Researcher: The target is a tetratricopeptide repeat protein from Oscillatoriophycideae cyanobacteria, possibly just one domain of it. The site is mostly helical, with a few adjoining loops, and the binder is a nanobody.

The target sequence is MAACNNAETLAPNDLNIKDSRGLVRALTGDNKGAIEDFQAFIQGTNNREAEERRQSWINDLENNQNPFTSEELDKLKKESESN

The starting nanobody is QVQLQESGGGLVQAGGSLRLSCAASAAIFRKSVMGWYRQAPGKERAAAAAADPNGFTRAADSVKGRFTISRDNAKNTVYLQMNSLKPEDTAVYYCAAIPSGDSFQLYWGQGTQVTVSS

Predicted structure:
Amino acid sequence: MAACNNAETLAPNDLNIKDSRGLVRALTGDNKGAIEDFQAFIQGTNNREAEERRQSWINDLENNQNPFTSEELDKLKKESESN
Amino acid sequence: QVQLQESGGGLVQAGGSLRLSCAASAAIFRKSVMGWYRQAPGKERAAAAAADPNGFTRAADSVKGRFTISRDNAKNTVYLQMNSLKPEDTAVYYCAAIPSGDSFQLYWGQGTQVTVSS
């Protein structure tokens, strides 16, 4: 029987791996895998803004919406250019 | 100012192969998920393949088994190897850099045309 009381503790490097893999999965159509990776990131991060952004992406993916549409990507490009 | 520079597009016969390249600055490349997107006439731009900084790669189902993304961290370059090309692969292909972290900044290349003739 697996030891159910052991919480998996993600080192900071493991969080970066989950985050970037989640992005690759979301971009290429693996919504379920992306949600799992972003949820793991959220559980381990102490950055509220990063948590909120991933939660927003999870909400989109759960509703079969792609948070990285060409319209959304164009919007983010314009915001990046103005900074 | 151009942050990403694509090359390798062109005209190719069905069944043929092409390799696209995208060079980026080290600052952008090091922290980014790198992706290849394509936009066929009348369609939305969609990711064909993506690679993270840690070696994880994935291709979209529509090109799985035919397209392979790779990255060369020493050259700050990402490649898309496209094999067994079909006319429906005809599109403008864009390199994109999607930095992970607190600030969400997106970088696009200018695009390179790939035309697959039957």
């Amino acid at each position: 029987m697996a030891a159910c009381n052991n919480a998996e503790t993600l080192a900071p490097n493991d969080l970066n791996i989950k985050d970037s893999r989640g992005l690759v999965r979301a971009l290429t159509g693996d919504n379920k895998g992306a949600i799992e990776d972003f949820q793991a990131f959220i559980q381990g991060t102490n950055n509220r803004e990063a948590e909120e952004r991933r939660q927003s992406w999870i909400n989109d993916l759960e509703n079969n919406q792609n948070p990285f549409t060409s319209e959304e990507l164009d919007k983010l490009k314009k915001e990046s250019e103005s900074n | 100012q151009v942050q990403l520079q694509e090359s390798g597009g062109g005209l190719v016969q069905a069944g043929g192969s092409l390799r696209l390249s995208c060079a980026a600055s080290a600052a952008i490349f090091r922290k980014s998920v790198m992706g290849w997107y394509r936009q066929a006439p009348g369609k939305e731009r969609a990711a064909a393949a993506a690679a993270d900084p840690n070696g994880f790669t994935r291709a979209a189902d529509s090109v799985k088994g035919r397209f392979t993304i790779s990255r060369d961290n020493a050259k700050n370059t990402v490649y898309l190897q496209m094999n067994s090309l079909k006319p429906e692969d005809t599109a403008v292909y864009y390199c994109a850099a999607i930095p992970s972290g607190d600030s969400f900044q997106l970088y696009w290349g200018q695009g390179t045309q790939v035309t697959v003739s039957s």

Modeller: All structures and effects here come from comparing computed models, and none is measured. Numbering runs sequentially along each chain, without an antibody scheme. Mutated residues are always the binder's, and the residues they touch are the target's.

Researcher: What about tryptophan in place of Phe56, leucine in place of Arg58 and glutamate in place of Asp102?

Modeller: In CDR2, Phe56 rests on Arg21, Val24 and Arg25, while Arg58 hydrogen-bonds to Thr28, including its backbone, and lies against Asp30. Asp102 in CDR3 only grazes the target. Predicted binding is much weaker. The variant has no reliable pose, so its contacts cannot explain why.

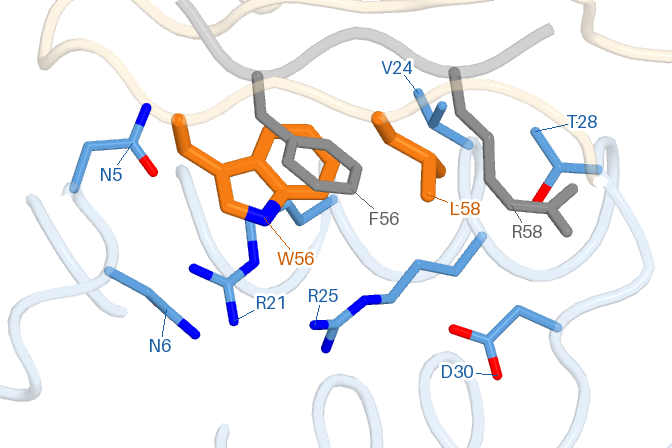
Tryptophan in place of Phe56 and leucine in place of Arg58 near target Arg21, Val24 and Thr28, with old side chains gray, new ones orange and target residues blue. Only one of the repeated predictions is pictured each time, with dashes for its possible hydrogen bonds; the text follows the consensus of the predictions, so the two can differ.

Researcher: And threonine in place of Asp52, arginine in place of Pro99 and alanine in place of Leu106?

Modeller: Asp52 in CDR2 hydrogen-bonds to Ser20. In CDR3, Pro99 has no lasting contact and Leu106 touches Leu73 and Leu76. This variant is predicted to bind more tightly and becomes the running best. Thr52 trades the hydrogen bond for packing on Ser20 and Val24, Arg99 stays clear of the target, and Ala106 keeps only Leu73. These contacts do not explain the gain.

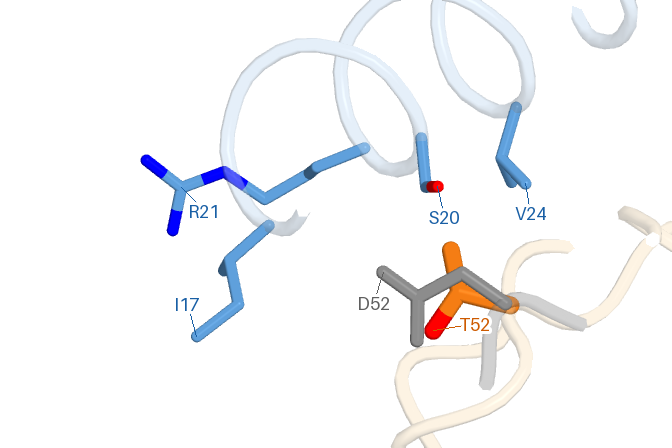
Threonine in place of Asp52, near target Ser20 and Val24.

Researcher: On that design, what about just tryptophan in place of Phe56 and leucine in place of Arg58?

Modeller: The old residues again cover Arg21, Val24, Arg25, Thr28 and Asp30. The pair is predicted to be strongly deleterious. Trp56 retains only Arg21, and Leu58 touches Val24, Arg25 and Thr28 but has no polar side chain to bond with. Either change could be responsible.

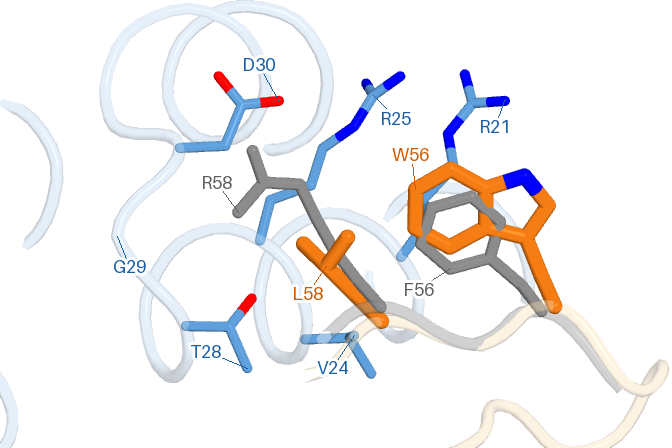
Tryptophan in place of Phe56 and leucine in place of Arg58, near target Arg21, Arg25 and Thr28.

Researcher: Isoleucine in place of Val33, with lysine in place of Arg58?

Modeller: Val33 in CDR1 sits on Ser20, Leu23 and Val24, and Arg58 bonds to Thr28. Predicted binding is weaker. Ile33 keeps the same partners, whereas Lys58 reaches Thr28 and Asp30 without the hydrogen bonds. Positive charge alone may not replace arginine's broad guanidinium group.

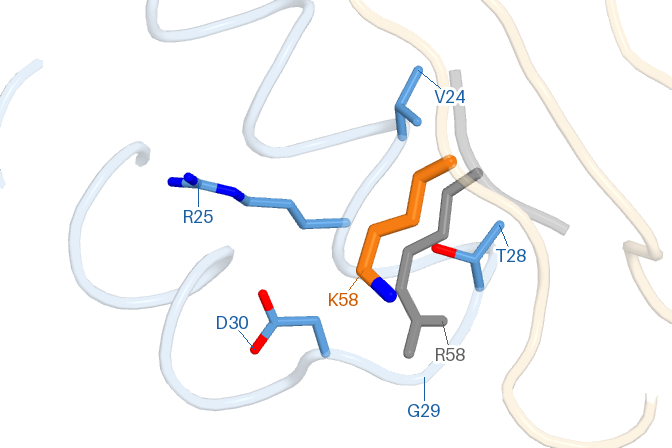
Lysine in place of Arg58, near target Thr28 and Asp30.

Researcher: What does arginine in place of Gln105 do?

Modeller: This CDR3 glutamine hydrogen-bonds to Ser80. The mutation is predicted to be neutral and is not kept. Arg105 merely brushes Ser80, suggesting that the bond contributes little.

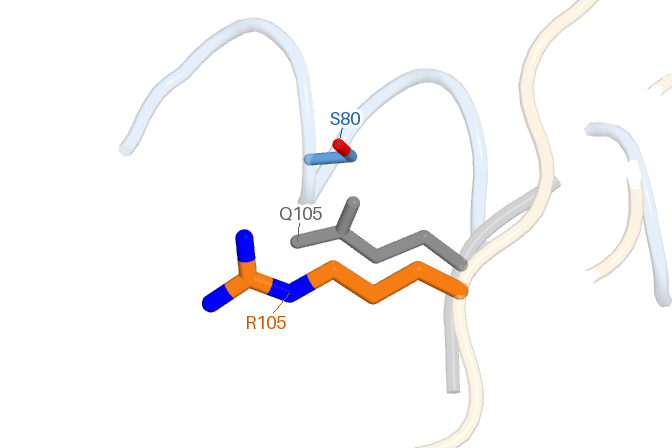
Arginine in place of Gln105, beside target Ser80.

Researcher: Take arginine in place of Pro53, alanine in place of Gly101 and tyrosine in place of Asp102.

Modeller: Pro53 in CDR2 grazes Ser20, the backbone of Gly101 in CDR3 bonds to Arg54, and Asp102 now bonds to Asn47. Predicted binding is essentially unchanged, so the running best stands. Arg53 skims Asn16, Ala101 preserves the backbone bond, and Tyr102 leans on Asn47 and target Ala50, perhaps offsetting the lost bond.

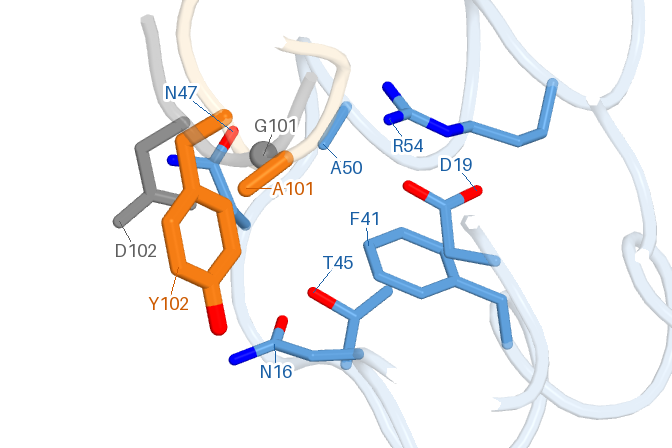
Alanine in place of Gly101 and tyrosine in place of Asp102, near target Asn47, Ala50 and Arg54.

Researcher: Serine in place of Ala51?

Modeller: Ala51 in CDR2 hardly reaches Val24. The predicted effect is neutral, and the alanine stays. Serine is just as peripheral, which probably explains the indifference.

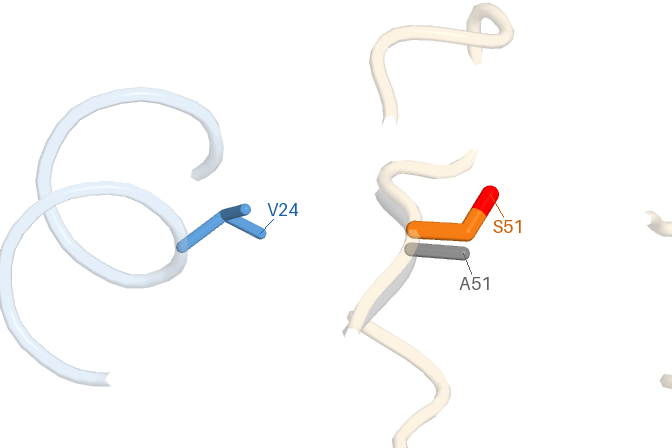
Serine in place of Ala51, near target Val24.

Researcher: What if aspartate goes back in place of Thr52?

Modeller: Thr52 packs against Ser20 and Val24. The variant is predicted to bind about equally well, and threonine remains. Asp52 regains the Ser20 bond and loses Val24. The earlier gain therefore probably owes more to position 99, 106 or both.

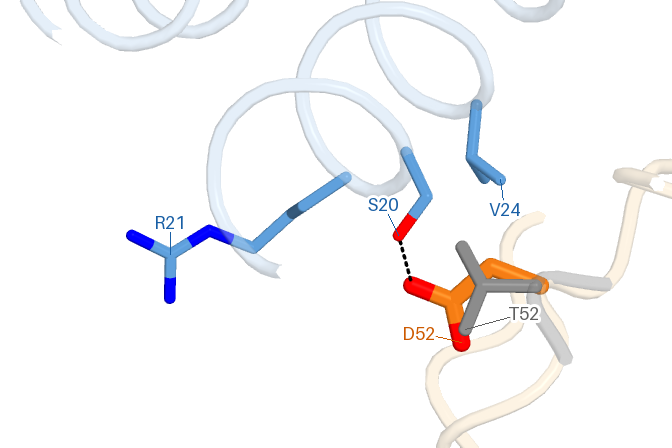
Aspartate in place of Thr52, near target Ser20 and Val24.

Researcher: How about methionine in place of Thr57, tyrosine in place of Arg58 and serine in place of Asp102?

Modeller: Thr57 in CDR2 has no regular partner, Arg58 bonds to Thr28, and Asp102 to Asn47. Together they are predicted to be highly deleterious. Met57 grazes Val24, Tyr58 lies on Leu27 and Thr28, and Ser102 touches Asn47. Losing the hydrogen bonds at both positions is a plausible cause.

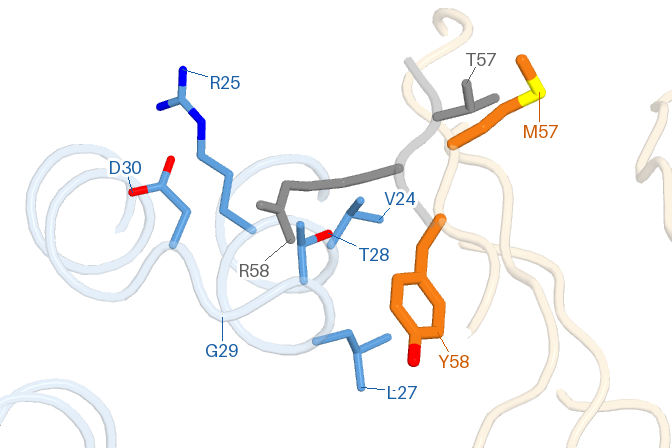
Methionine in place of Thr57 and tyrosine in place of Arg58, near target Val24, Leu27 and Thr28.

Researcher: Asparagine in place of Ala50, plus glutamate in place of Arg58?

Modeller: The binder's Ala50, in CDR2, touches Val24, and Arg58 spans Thr28 and Asp30. This one is predicted to bind more weakly. Asn50 still meets Val24, but Glu58 touches only Thr28, without bonding. A negative charge near Asp30 is probably unfavorable too.

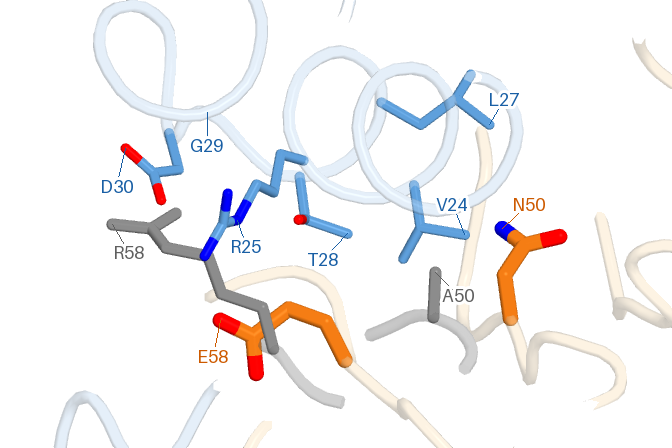
Asparagine in place of Ala50 and glutamate in place of Arg58, near target Val24, Thr28 and Asp30.

Researcher: Consider tyrosine in place of Arg58 and isoleucine in place of Phe104.

Modeller: Arg58 holds Thr28, while Phe104 in CDR3 sits on Trp57 and Leu76. Predicted binding is weaker. Ile104 keeps both partners and adds Arg54 and a backbone bond to Ser80. Tyr58 forms no hydrogen bonds, and binder Phe56 loses Val24 and Arg25, so CDR2 seems the likelier source of the loss.

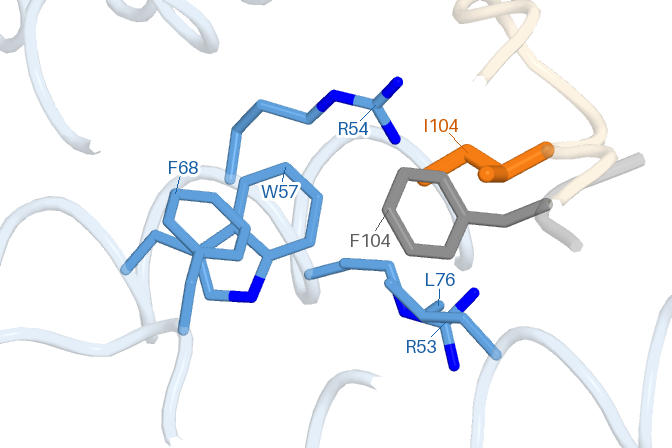
Isoleucine in place of Phe104, near target Arg54, Trp57 and Leu76.

Researcher: And tyrosine in place of Arg58 with serine in place of Ile98?

Modeller: Arg58 bonds to Thr28, and Ile98 in CDR3 contacts Leu23 and Leu73. The variant is predicted to bind far more weakly. Tyr58 touches only Val24, and Ser98 scarcely reaches Leu23. Shedding nonpolar packing likely compounds the lost bonds.

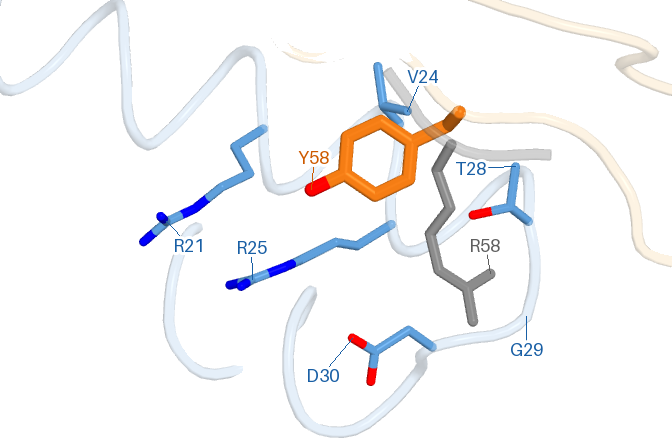
Tyrosine in place of Arg58, near target Val24 and Thr28.

Researcher: What about leucine in place of Ser100 and leucine in place of Phe104?

Modeller: Ser100 in CDR3 lightly touches Asp19, Ser20 and Arg54, and Phe104 covers Trp57 and Leu76. Predicted binding is much weaker. The nanobody adopts a different pose, with Leu100 off the target and the Leu104 backbone bonded to Asn16. Leucine may fit poorly among the polar neighbors of position 100.

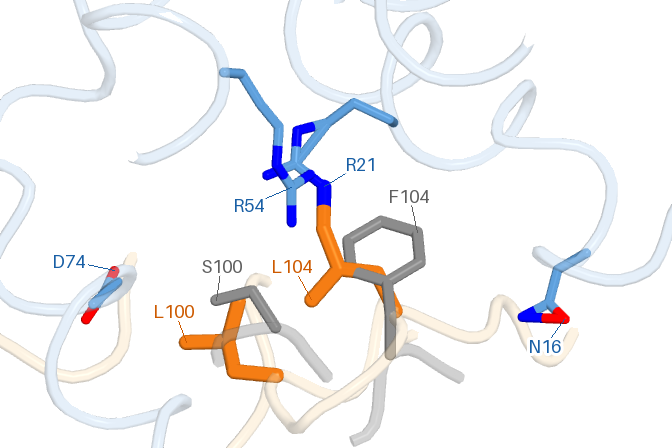
Leucine in place of Ser100 and of Phe104, with the old binder overlaid on the new pose, near target Asn16, Arg21, Arg54 and Asp74.

Researcher: Then threonine in place of Ser100, again with leucine in place of Phe104?

Modeller: Ser100 again starts near Asp19, and Phe104 on Trp57 and Leu76. This pair is predicted to be beneficial and joins the running best. Thr100 packs on Asp19, and Leu104 nestles among Trp57, Phe68, Leu73 and Leu76. Only position 100 differs from the previous variant, so threonine suits it far better than leucine, probably by being small and polar. The gain over the old running best could come from either mutation.

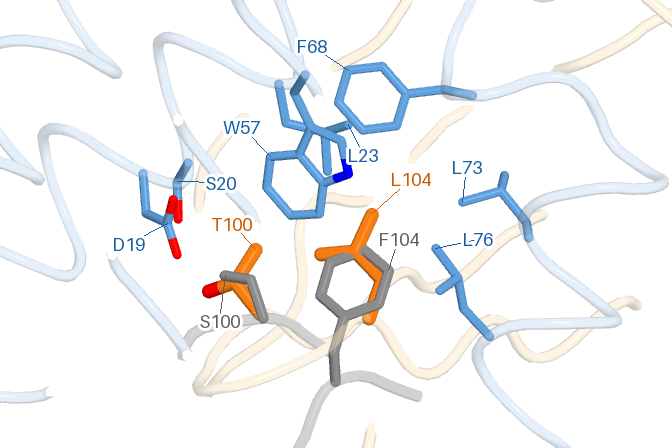
Threonine in place of Ser100 and leucine in place of Phe104, near target Asp19, Trp57, Phe68 and Leu76.

Researcher: Methionine in place of Ala50, tyrosine in place of Gly101 and aspartate in place of Ala106?

Modeller: Binder Ala50 touches Val24, Gly101 bonds through its backbone to Arg54, and Ala106 touches Leu73. The combination is predicted to be severely deleterious. Met50 adds Leu27, Tyr101 exchanges Arg54 for Leu15, Phe41 and a backbone bond to Asp19, and Asp106 leaves Leu73. Bulk at 101 may displace the loop, and a charge at 106 may suit nearby leucines poorly.

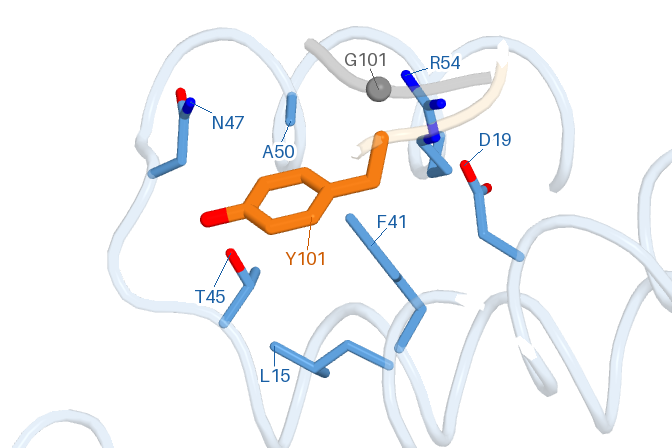
Tyrosine in place of Gly101, near target Leu15, Asp19, Phe41 and Arg54.

Researcher: How does glycine in place of Phe56 fare, with tryptophan in place of Asp102 and tryptophan in place of Tyr107?

Modeller: Phe56 covers Arg21, Val24 and Arg25. Asp102 bonds to Asn47 and, through its backbone, to target Arg53 and Arg54, while Tyr107 in CDR3 touches Lys77. Predicted binding is far weaker. Gly56 loses contact, Trp102 makes only glancing contacts, and Trp107 moves to Ser80. The missing ring and bonds may both matter.

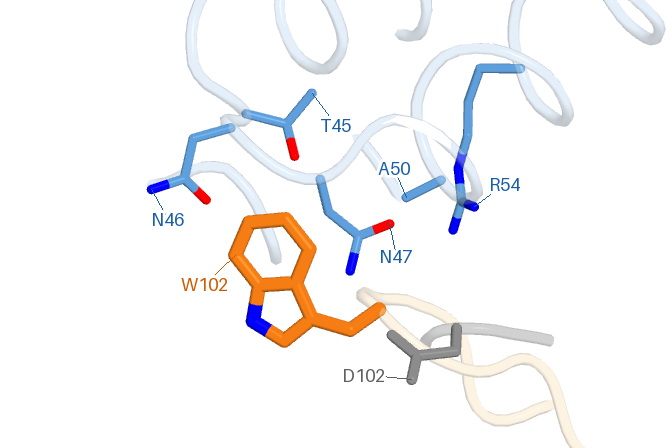
Tryptophan in place of Asp102, near target Asn47, Ala50 and Arg54.

Researcher: And arginine in place of Gln105 on the present running best?

Modeller: Here Gln105 only brushes Ser80. The variant is predicted to bind more tightly, and arginine is carried forward. Arg105 packs on Ser80, and the binder's framework residues Glu44 and Arg45 gain hydrogen bonds to Ser70. Since this mutation was neutral earlier, its benefit seems to depend on the changes at 100 and 104.

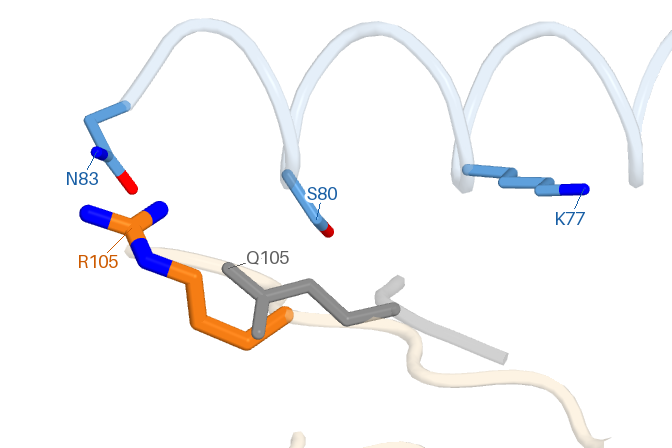
Arginine in place of Gln105, near target Lys77 and Ser80.

Researcher: What about glutamine in place of Arg58, serine in place of Thr100 and phenylalanine in place of Leu104?

Modeller: Arg58 bonds to Thr28. Thr100 now bonds to Ser20 and touches Asp19 and Leu23, and Leu104 rests on target Arg53 and Trp57. Predicted binding is much weaker. Gln58 keeps a bond to Thr28 but loses its backbone, Ser100 barely engages, and binder Arg45 loses a salt bridge to target Asp74. Phe104 touches more residues, but that apparently cannot compensate.

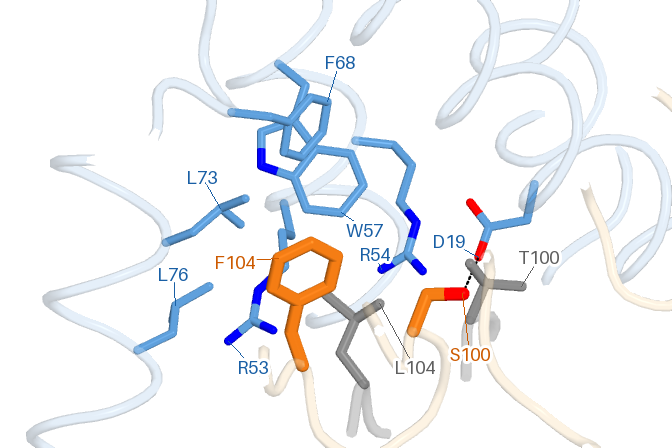
Serine in place of Thr100 and phenylalanine in place of Leu104, near target Asp19, Arg53 and Trp57.

Researcher: Alanine in place of Asp102, and threonine in place of Ala106?

Modeller: Asp102 now bonds to Thr45 and touches Asn47 and target Ala50. Ala106 touches Leu76, and its backbone bonds to Ser80. The pair is predicted to be deleterious. Ala102 has only a backbone bond to Arg54, Thr106 shifts to Leu73, and binder Glu44 lets go of target Ser70. The lost polar contacts are a likely reason.

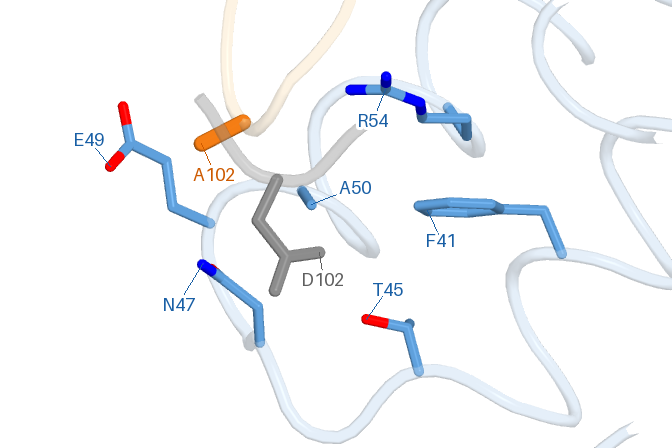
Alanine in place of Asp102, near target Thr45, Asn47 and Arg54.

Researcher: Which design is best overall?

Modeller: The one carrying Thr52, Arg99, Thr100, Leu104, Arg105 and Ala106. It is predicted to bind far more tightly than the start, with a confidently modelled interface.

Its sequence is QVQLQESGGGLVQAGGSLRLSCAASAAIFRKSVMGWYRQAPGKERAAAAAATPNGFTRAADSVKGRFTISRDNAKNTVYLQMNSLKPEDTAVYYCAAIRTGDSLRAYWGQGTQVTVSS

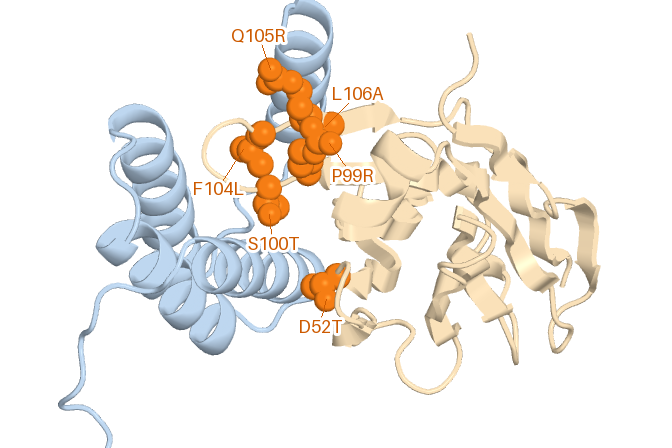
The final complex, with the target pale blue, the binder pale orange and side chains that differ from the start as orange spheres.

Researcher: What does this target want from a binder?

Modeller: The predictions favor nonpolar cover for target Leu23, Val24 and Leu27, supplied by binder Val33, Tyr37, Phe56 and Ile98, with Arg58 bonding to target Thr28. Every variant replacing Arg58 is predicted to bind more weakly, although each carries other mutations too.

In CDR3 they favor threonine at 100 against target Asp19 and Ser20, a small residue at 101 with its backbone bonded to Arg54, and aspartate at 102 near Thr45 and Asn47, though a variant with tyrosine there is neutral. Leucine at 104 against target Trp57, arginine at 105 by Ser80 and alanine at 106 on Leu76 work together, while binder Glu44 and Arg45 engage target Ser70 and Asp74.

They argue against leucine at 100 and, less directly, against replacing Arg58 or Phe56, shrinking Ile98, adding bulk at 101 or putting a charge at 106.